Student: The target is an HTH luxR-type domain-containing protein from Candidatus Buchananbacteria, or possibly one domain of it: MRTENQQELENHIKACLTGELESFRYIFDYTKERIFQYILSRTSNREDSLDITQEIFVDIWKALPRFKYRSVGQFYGFIFLIARRRLIKYYRSRQSQVALSEQHDDLPAERDESDFNNYSDLLTSIKRLRKKHQEVLRLRYWSGLSYQEIGQVLGATETTVKVWHYRAIQKLKKFLKDKI

The starting design is a 67-residue minibinder: NFEGLSPEAQIKLYVQLDVGEGGLSDKLAAKIPKRFKRVVDFAKAIKDSDDEEENYARIMAIPIDDQ

The two are predicted to dock like this:
Amino acid sequence: MRTENQQELENHIKACLTGELESFRYIFDYTKERIFQYILSRTSNREDSLDITQEIFVDIWKALPRFKYRSVGQFYGFIFLIARRRLIKYYRSRQSQVALSEQHDDLPAERDESDFNNYSDLLTSIKRLRKKHQEVLRLRYWSGLSYQEIGQVLGATETTVKVWHYRAIQKLKKFLKDKI
Amino acid sequence: NFEGLSPEAQIKLYVQLDVGEGGLSDKLAAKIPKRFKRVVDFAKAIKDSDDEEENYARIMAIPIDDQ
């Protein structure tokens, strides 16, 4: 999947630099779940995540004519930089409001107990990690990025990302073991 | 077909239709957790037993490129 679709993604990125919205539709289709899942992992609020995702894709569209394509990994660096900037803005606006109950209101109550409890415990424990470890896990499991692509987003080598991933897993296991 | 809409308006509609109402809707995600399968598998594997080697092997086996 990744290898087969990366060539086509590259072709559409290059075509989109000419201003064609149809080529942008392909980029949107390829990246929408990666971006939305990442934003949802950060906000834990579905409606807020949809609003933020709308703004992110508009920002990508506006910035894309100035983007100099070199690789798919640099493209992910570009789109996730935009996403993280929007998250900073989101968190600043919410600091004047205590919104913990709002985040929980978006989680469905109809799910089976074990999957929901595992997900909730995981999110809470991830927040206890150092920021770089949190982002490696989010980009890996929510966004589905390779270690090399994560390196482009975080400004680290693929080898460094693999080490961060391993350390994040070990620390996360300790946090989840202490909660049980 | 979004004749007459600005590119910005069309892009917002893409998100509303494909991510919101028609794509990754809460109702579908809540009843069919396959949309979060990678995360669900990770959550289960990370909370598994104390066997560090088996636990890590299961985590590394989770498919990443599911798009």
């Amino acid at each position: 999947m990744r290898t087969e679709n990366q060539q086509e993604l590259e072709n559409h990125i290059k075509a989109c630099l000419t201003g064609e919205l149809e080529s942008f539709r392909y980029i949107f289709d390829y990246t929408k779940e990666r971006i939305f899942q990442y934003i949802l992992s950060r906000t834990s609020n579905r409606e807020d995540s949809l609003d933020i995702t709308q703004e992110i894709f508009v920002d990508i569209w506006k910035a894309l004519p100035r983007f100099k394509y070199r690789s798919v990994g640099q493209f992910y660096g570009f789109i996730f930089l935009i996403a993280r900037r929007r998250l900073i803005k989101y968190y600043r606006s919410r600091q004047s409001q205590v919104a913990l109950s709002e985040q929980h209101d978006d989680l469905p109550a109809e799910r089976d107990e074990s999957d929901f409890n595992n997900y909730s415990d995981l999110l809470t424990s991830i927040k206890r990690l150092r920021k770089k470890h949190q982002e490696v896990l989010r980009l890996r499991y929510w966004s589905g990025l390779s270690y090399q692509e994560i390196g482009q987003v975080l400004g680290a080598t693929e080898t460094t990302v693999k080490v961060w991933h391993y350390r994040a897993i070990q620390k996360l296991k300790k946090f989840l073991k202490d909660k049980i | 077909n979004f004749e007459g809409l600005s590119p910005e308006a069309q892009i917002k509609l893409y998100v509303q239709l494909d991510v919101g109402e028609g794509g990754l809707s809460d109702k579908l995600a809540a009843k069919i957790p396959k949309r979060f399968k990678r995360v669900v598998d990770f959550a289960k594997a990370i909370k598994d037993s104390d066997d560090e080697e088996e636990n890590y092997a299961r985590i590394m086996a989770i498919p990443i490129d599911d798009q």

Where does it sit?

Tutor: Binder helix 1 lies along a hydrophobic patch including target Leu21, Phe28, Phe57 and Trp61. Helices 2 and 3 reach a second patch around target Tyr141, Trp142 and Ile169. All structures and binding effects here come from computation, not experiment.

Student: In helix 1, Val15 touches target Phe28, Thr53 and Gln54, while Ala30 in helix 2 has no lasting contact. What does Val15Ile/Ala30Glu do?

Tutor: It is predicted to diminish binding. No reliable pose emerges, so contacts cannot explain why.

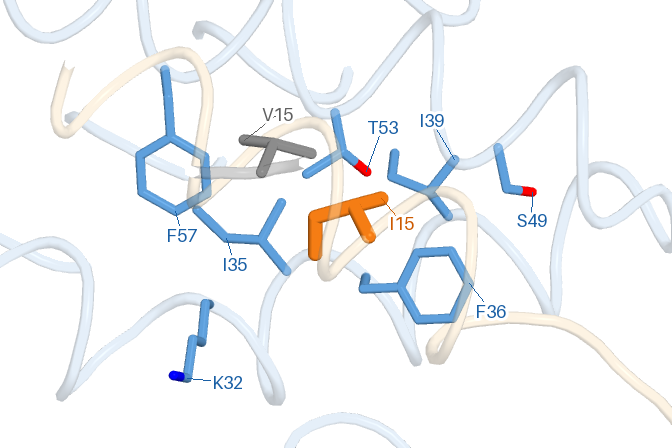
Val15Ile overlaid on the earlier pose, with the old side chain gray, the new one orange, and target residues including Phe36, Thr53 and Phe57 blue. Only one of the repeated predictions is pictured each time, with dashes for its possible hydrogen bonds; the text goes by what most predictions agree on, which may be fewer bonds.

Student: And Pro7Lys/Val15His? Pro7, also in helix 1, rests against target Leu21 and Trp61.

Tutor: That is a poorer predicted binder, again with an uncertain pose. Position 15 may prefer a small hydrophobic residue, though neither mutant isolates it.

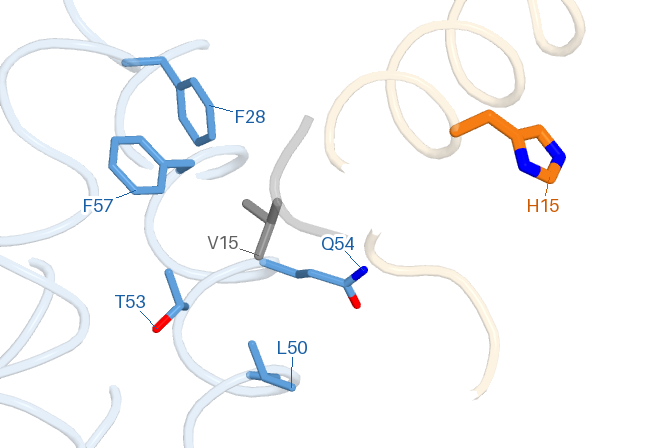
Val15His overlaid on the earlier pose, near target Phe28, Thr53 and Gln54.

Student: Neither Lys44 in helix 2 nor Asp66 in the tail consistently touches the target. What about Lys44Leu/Asp66Tyr?

Tutor: It is a predicted gain, and both changes carry forward. The pose shifts, and Leu44 meets target Lys173 and Leu176, while Tyr66 stays free. Leucine plausibly suits that leucine and the lysine's hydrocarbon stem, but the credit cannot be divided.

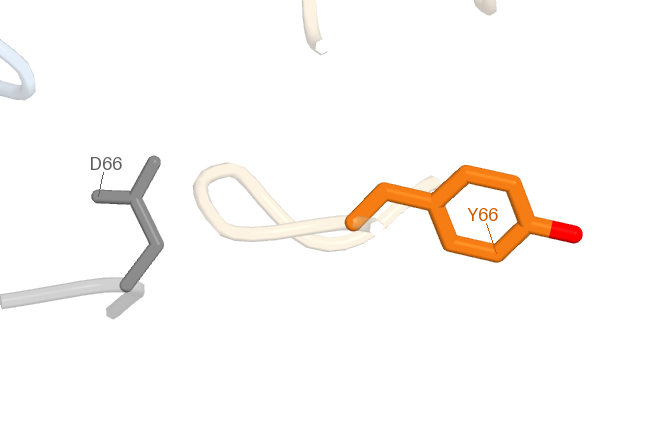
Asp66Tyr, with the old binder overlaid on the new pose and no target residue close enough to draw.

Student: In helix 1, Gln16 grazes target Gln54, and Val19 contacts target Phe36 and Leu50. How does Gln16Arg/Val19Leu fare?

Tutor: It is predicted to destabilize the complex greatly. Arg16 forms salt bridges with target Glu47 and Asp51, and Leu19 touches target Lys32 and Phe36. However, the pose shifts and binder Leu24 and Ser25 lose contacts, which may outweigh the new bridges.

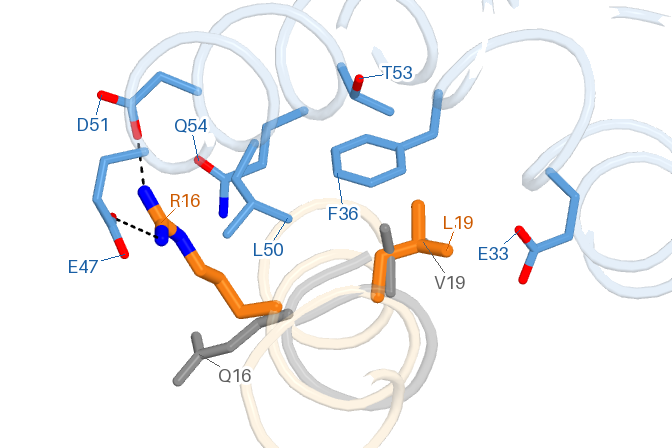
Gln16Arg/Val19Leu near target Phe36, Glu47, Leu50 and Asp51.

Student: Loop residue Asp48 pairs with target Lys173 and Lys177, and Tyr56 in helix 3 lies against target Lys162 and Tyr166. What of Asp48Trp/Tyr56Met?

Tutor: A large predicted loss. The binder sits differently, with Trp48 lacking a steady partner and Met56 touching target Arg140. The salt bridges and aromatic packing may have helped hold the previous pose.

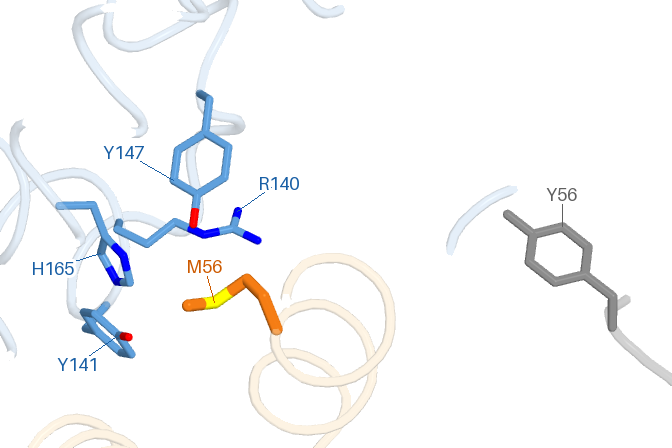
Tyr56Met, with the old binder overlaid on the new pose, near target Arg140, Tyr141 and Tyr147.

Student: Tyr14 in helix 1 touches target Arg25 and Phe28, and Pro33 in helix 2 touches target Tyr141 and Trp142. And Tyr14Arg/Pro33Ile?

Tutor: This mutant is predicted to boost binding and becomes the best design so far. Ile33 meets target Tyr119, and binder Val15 gains target Phe57. Arg14 keeps the Phe28 contact despite the like charge of target Arg25. Replacing proline may steady helix 2, although either change could be responsible.

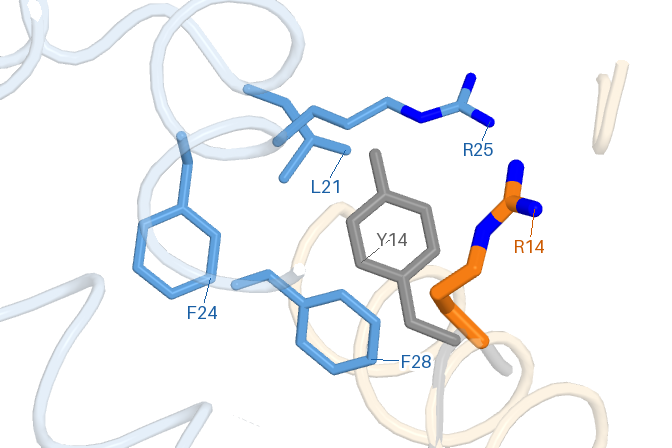
Tyr14Arg near target Leu21, Arg25 and Phe28.

Student: Asp18 in helix 1 touches target Phe28 and forms a salt bridge with target Lys32. Binder Phe36, in helix 2, nestles among target Leu122, Ile126, Leu137, Tyr141, Trp142 and Leu172. What does Asp18Glu/Phe36Leu do?

Tutor: It is predicted to diminish binding. Glu18 adds a bridge to target Arg25 but leaves Phe28, and Leu36 reaches only target Leu122, Tyr141 and Trp142. Leucine probably underfills the pocket, though Glu18 may contribute.

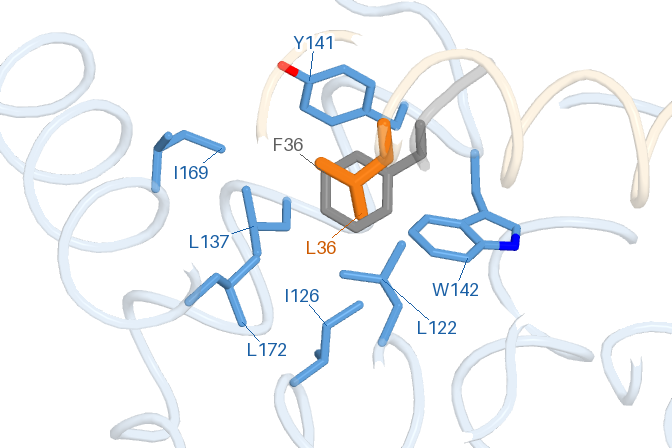
Phe36Leu among target Leu122, Ile126, Leu137, Tyr141 and Trp142.

Student: Val40 in helix 2 touches target Leu122, and Tyr56 still meets target Lys162 and Tyr166. How about Val40Phe/Tyr56His?

Tutor: It is a poorer predicted binder. His56 keeps both partners, and Phe40 reaches target Ile169, Leu172, Leu176 and Ile180, but binder Phe36 loses target Ile126. The added ring may crowd its neighbor, or histidine may pack less well than tyrosine.

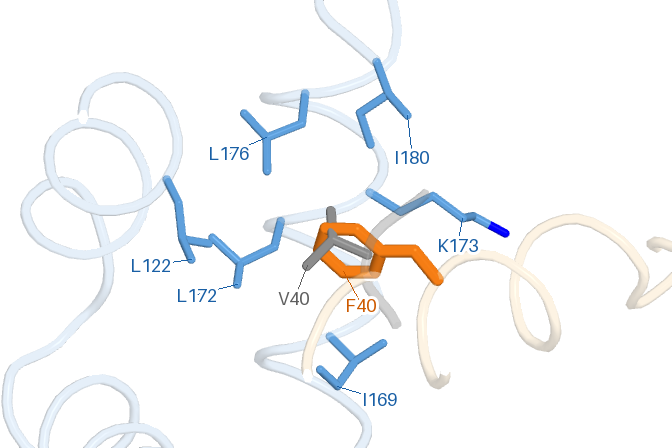
Val40Phe near target Leu122, Ile169, Leu172 and Leu176.

Student: Lys12 in helix 1 lies along target Gln54 and Val58 and pairs with Glu55, while Arg14 touches target Phe28. What happens with Lys12Asn/Arg14Ile?

Tutor: The predicted loss is large. Ile14 contacts target Arg25 and Phe28, but Asn12 retains only a backbone hydrogen bond to target Gln54, and binder Phe36 loses part of its pocket. Losing lysine's reach and charge is one plausible cause.

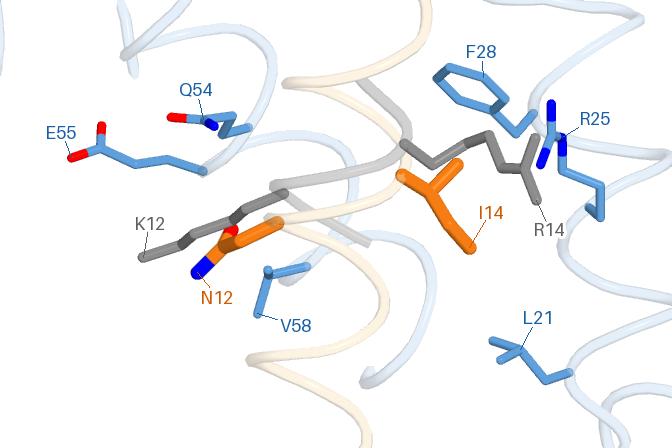
Lys12Asn/Arg14Ile near target Arg25, Phe28, Gln54 and Glu55.

Student: In helix 2, Leu24 only brushes target Glu33, and Ala29 hardly reaches target Gln37 and Leu40. And Leu24Phe/Ala29Ser?

Tutor: It is predicted to stabilize the complex, and both changes are kept. Binder Phe24 rests on target Glu33, and Ser29 hydrogen-bonds to target Gln37. Together, a broader side chain and a hydroxyl seem to firm up marginal contacts.

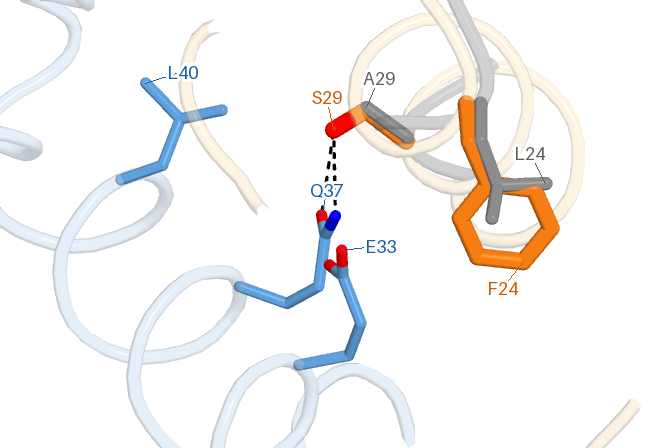
Leu24Phe/Ala29Ser near target Glu33, Gln37 and Leu40.

Student: Glu8 in helix 1 touches target Val58 and pairs with Lys62. Val19 now contacts target Lys32, Phe36 and Leu50, with a backbone hydrogen bond to Arg46. What about Glu8Lys/Val19Leu?

Tutor: Predicted binding is about the same, so neither is kept. Lys8 still touches target Val58 but faces a like charge, suggesting that bridge is dispensable. Leu19 trades target Leu50 for Glu33.

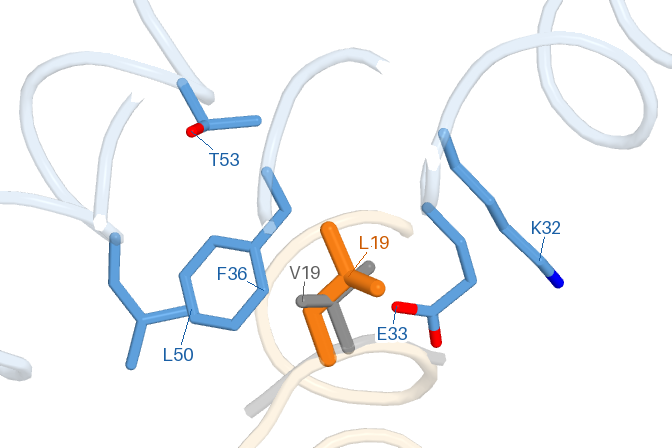
Val19Leu near target Lys32, Glu33, Phe36 and Leu50.

Student: And Asp18Asn/Val19Leu, given Asp18's salt bridge to target Lys32?

Tutor: That is a predicted loss. Asn18 makes a hydrogen bond in place of the bridge, and Leu19 touches only target Leu50. Since the previous mutant tolerates Leu19, the missing charge is the likelier cause.

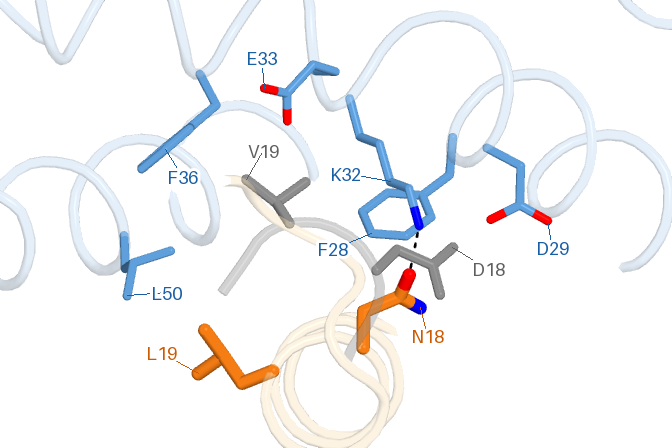
Asp18Asn/Val19Leu near target Phe28, Lys32 and Leu50.

Student: Phe2, in the binder's opening loop, has no regular target partner. What does Phe2Leu/Val19Leu do?

Tutor: It leaves predicted binding essentially unchanged, and the best design so far stands. Leu2 is also free, and Leu19 again swaps target Leu50 for Glu33, apparently an even trade.

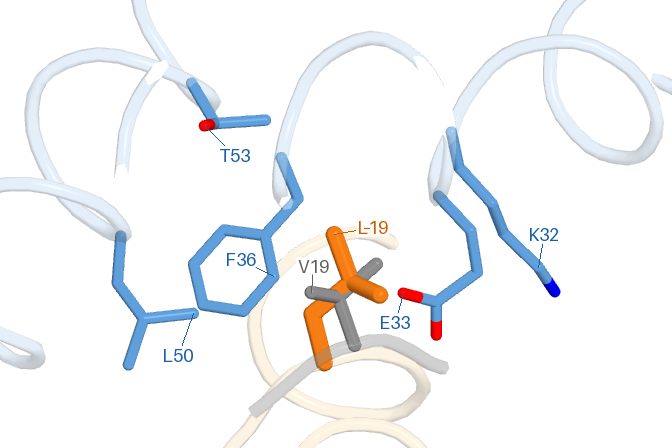
Val19Leu beside target Glu33, Phe36, Leu50 and Thr53.

Student: Gln16 skims target Leu50 and Gln54, and Ala30 remains unengaged. How does Gln16Arg/Ala30Lys fare?

Tutor: It is a comparable predicted binder and is not kept. Lys30 finds no partner. Arg16 bridges to target Glu47 and Asp51, but binder Val15 and Val19 each lose an interaction, perhaps cancelling any benefit.

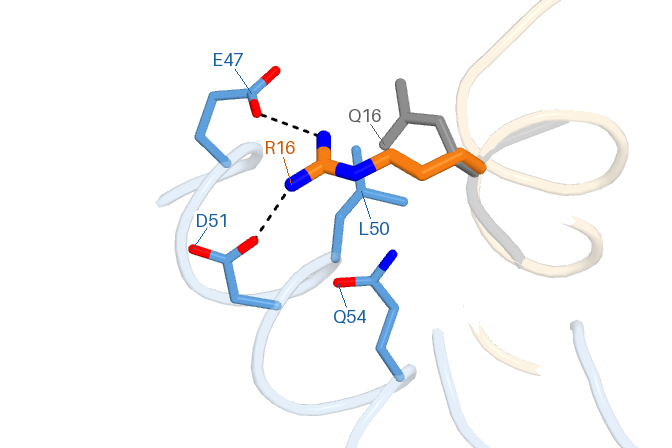
Gln16Arg near target Glu47, Leu50, Asp51 and Gln54.

Student: Ser25 in helix 2 hydrogen-bonds to target Glu33, makes a backbone hydrogen bond to Gln37 and touches target Phe36. Ile33 meets target Tyr119. What of Ser25His/Ile33Leu?

Tutor: It is predicted to destabilize the complex. Leu33 adds target Leu123 and Trp142, but His25 keeps only the Glu33 bond, and binder Val19 and Gly20 lose backbone bonds to target Arg46. Histidine may be too bulky here, though its effect is not isolated.

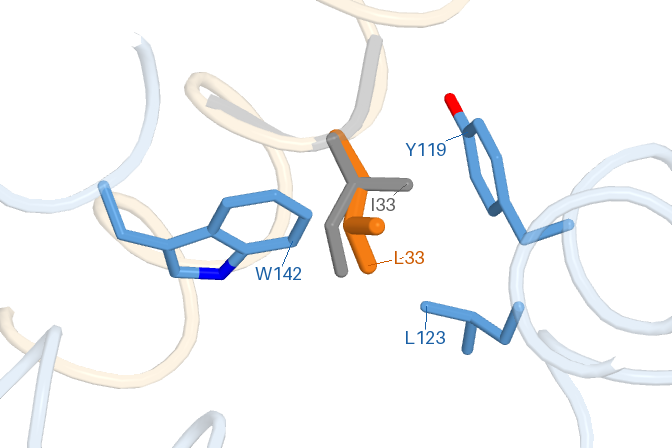
Ile33Leu near target Tyr119, Leu123 and Trp142.

Student: And Val19Ala/Tyr56Met, where valine touches target Lys32, Phe36 and Leu50, and tyrosine touches target Lys162 and Tyr166?

Tutor: It is a poorer predicted binder. Ala19 reaches only target Leu50, Met56 contacts target Val163 and Tyr166, and binder Lys12 and Val15 lose contacts. Alanine may be too small, and the missing ring may also matter.

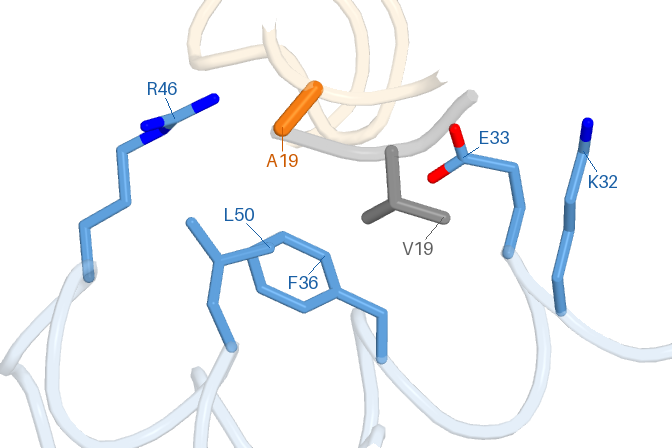
Val19Ala near target Lys32, Phe36, Arg46 and Leu50.

Student: Which design is best overall?

Tutor: The one carrying Tyr14Arg/Leu24Phe/Ala29Ser/Pro33Ile/Lys44Leu/Asp66Tyr, a far better predicted binder than the start, with a confidently modelled interface: NFEGLSPEAQIKLRVQLDVGEGGFSDKLSAKIIKRFKRVVDFALAIKDSDDEEENYARIMAIPIDYQ

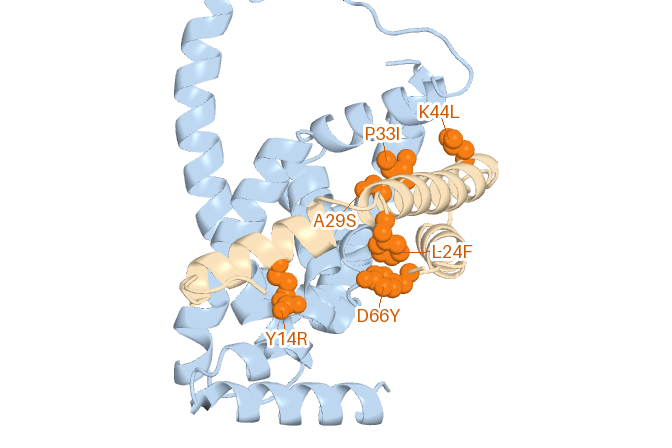
The whole final complex, with the target pale blue, the binder pale orange and the changed side chains as orange spheres.

Student: So what does this target want from a binder?

Tutor: On helix 1, the predictions favor aliphatic residues at 11, 15 and 19 against the first hydrophobic patch, with Lys12 and Asp18 pairing with target Glu55 and Lys32. On helix 2, they favor a large aromatic at 36 in the pocket lined by target Tyr141 and Trp142, small polar residues at 25 and 29, and hydrophobic ones at 24, 33 and 44. Further along, they favor an acid at 48 facing target Lys173 and tyrosine at 56 against target Tyr166.

Because the changes come in pairs, each preference is an inference. With that caution, the predictions argue against enlarging binder positions 15, 25 or 40, shrinking 19 or 36, or removing the charges at 12, 18 and 48. Extra salt bridges from position 16 come with no predicted gain.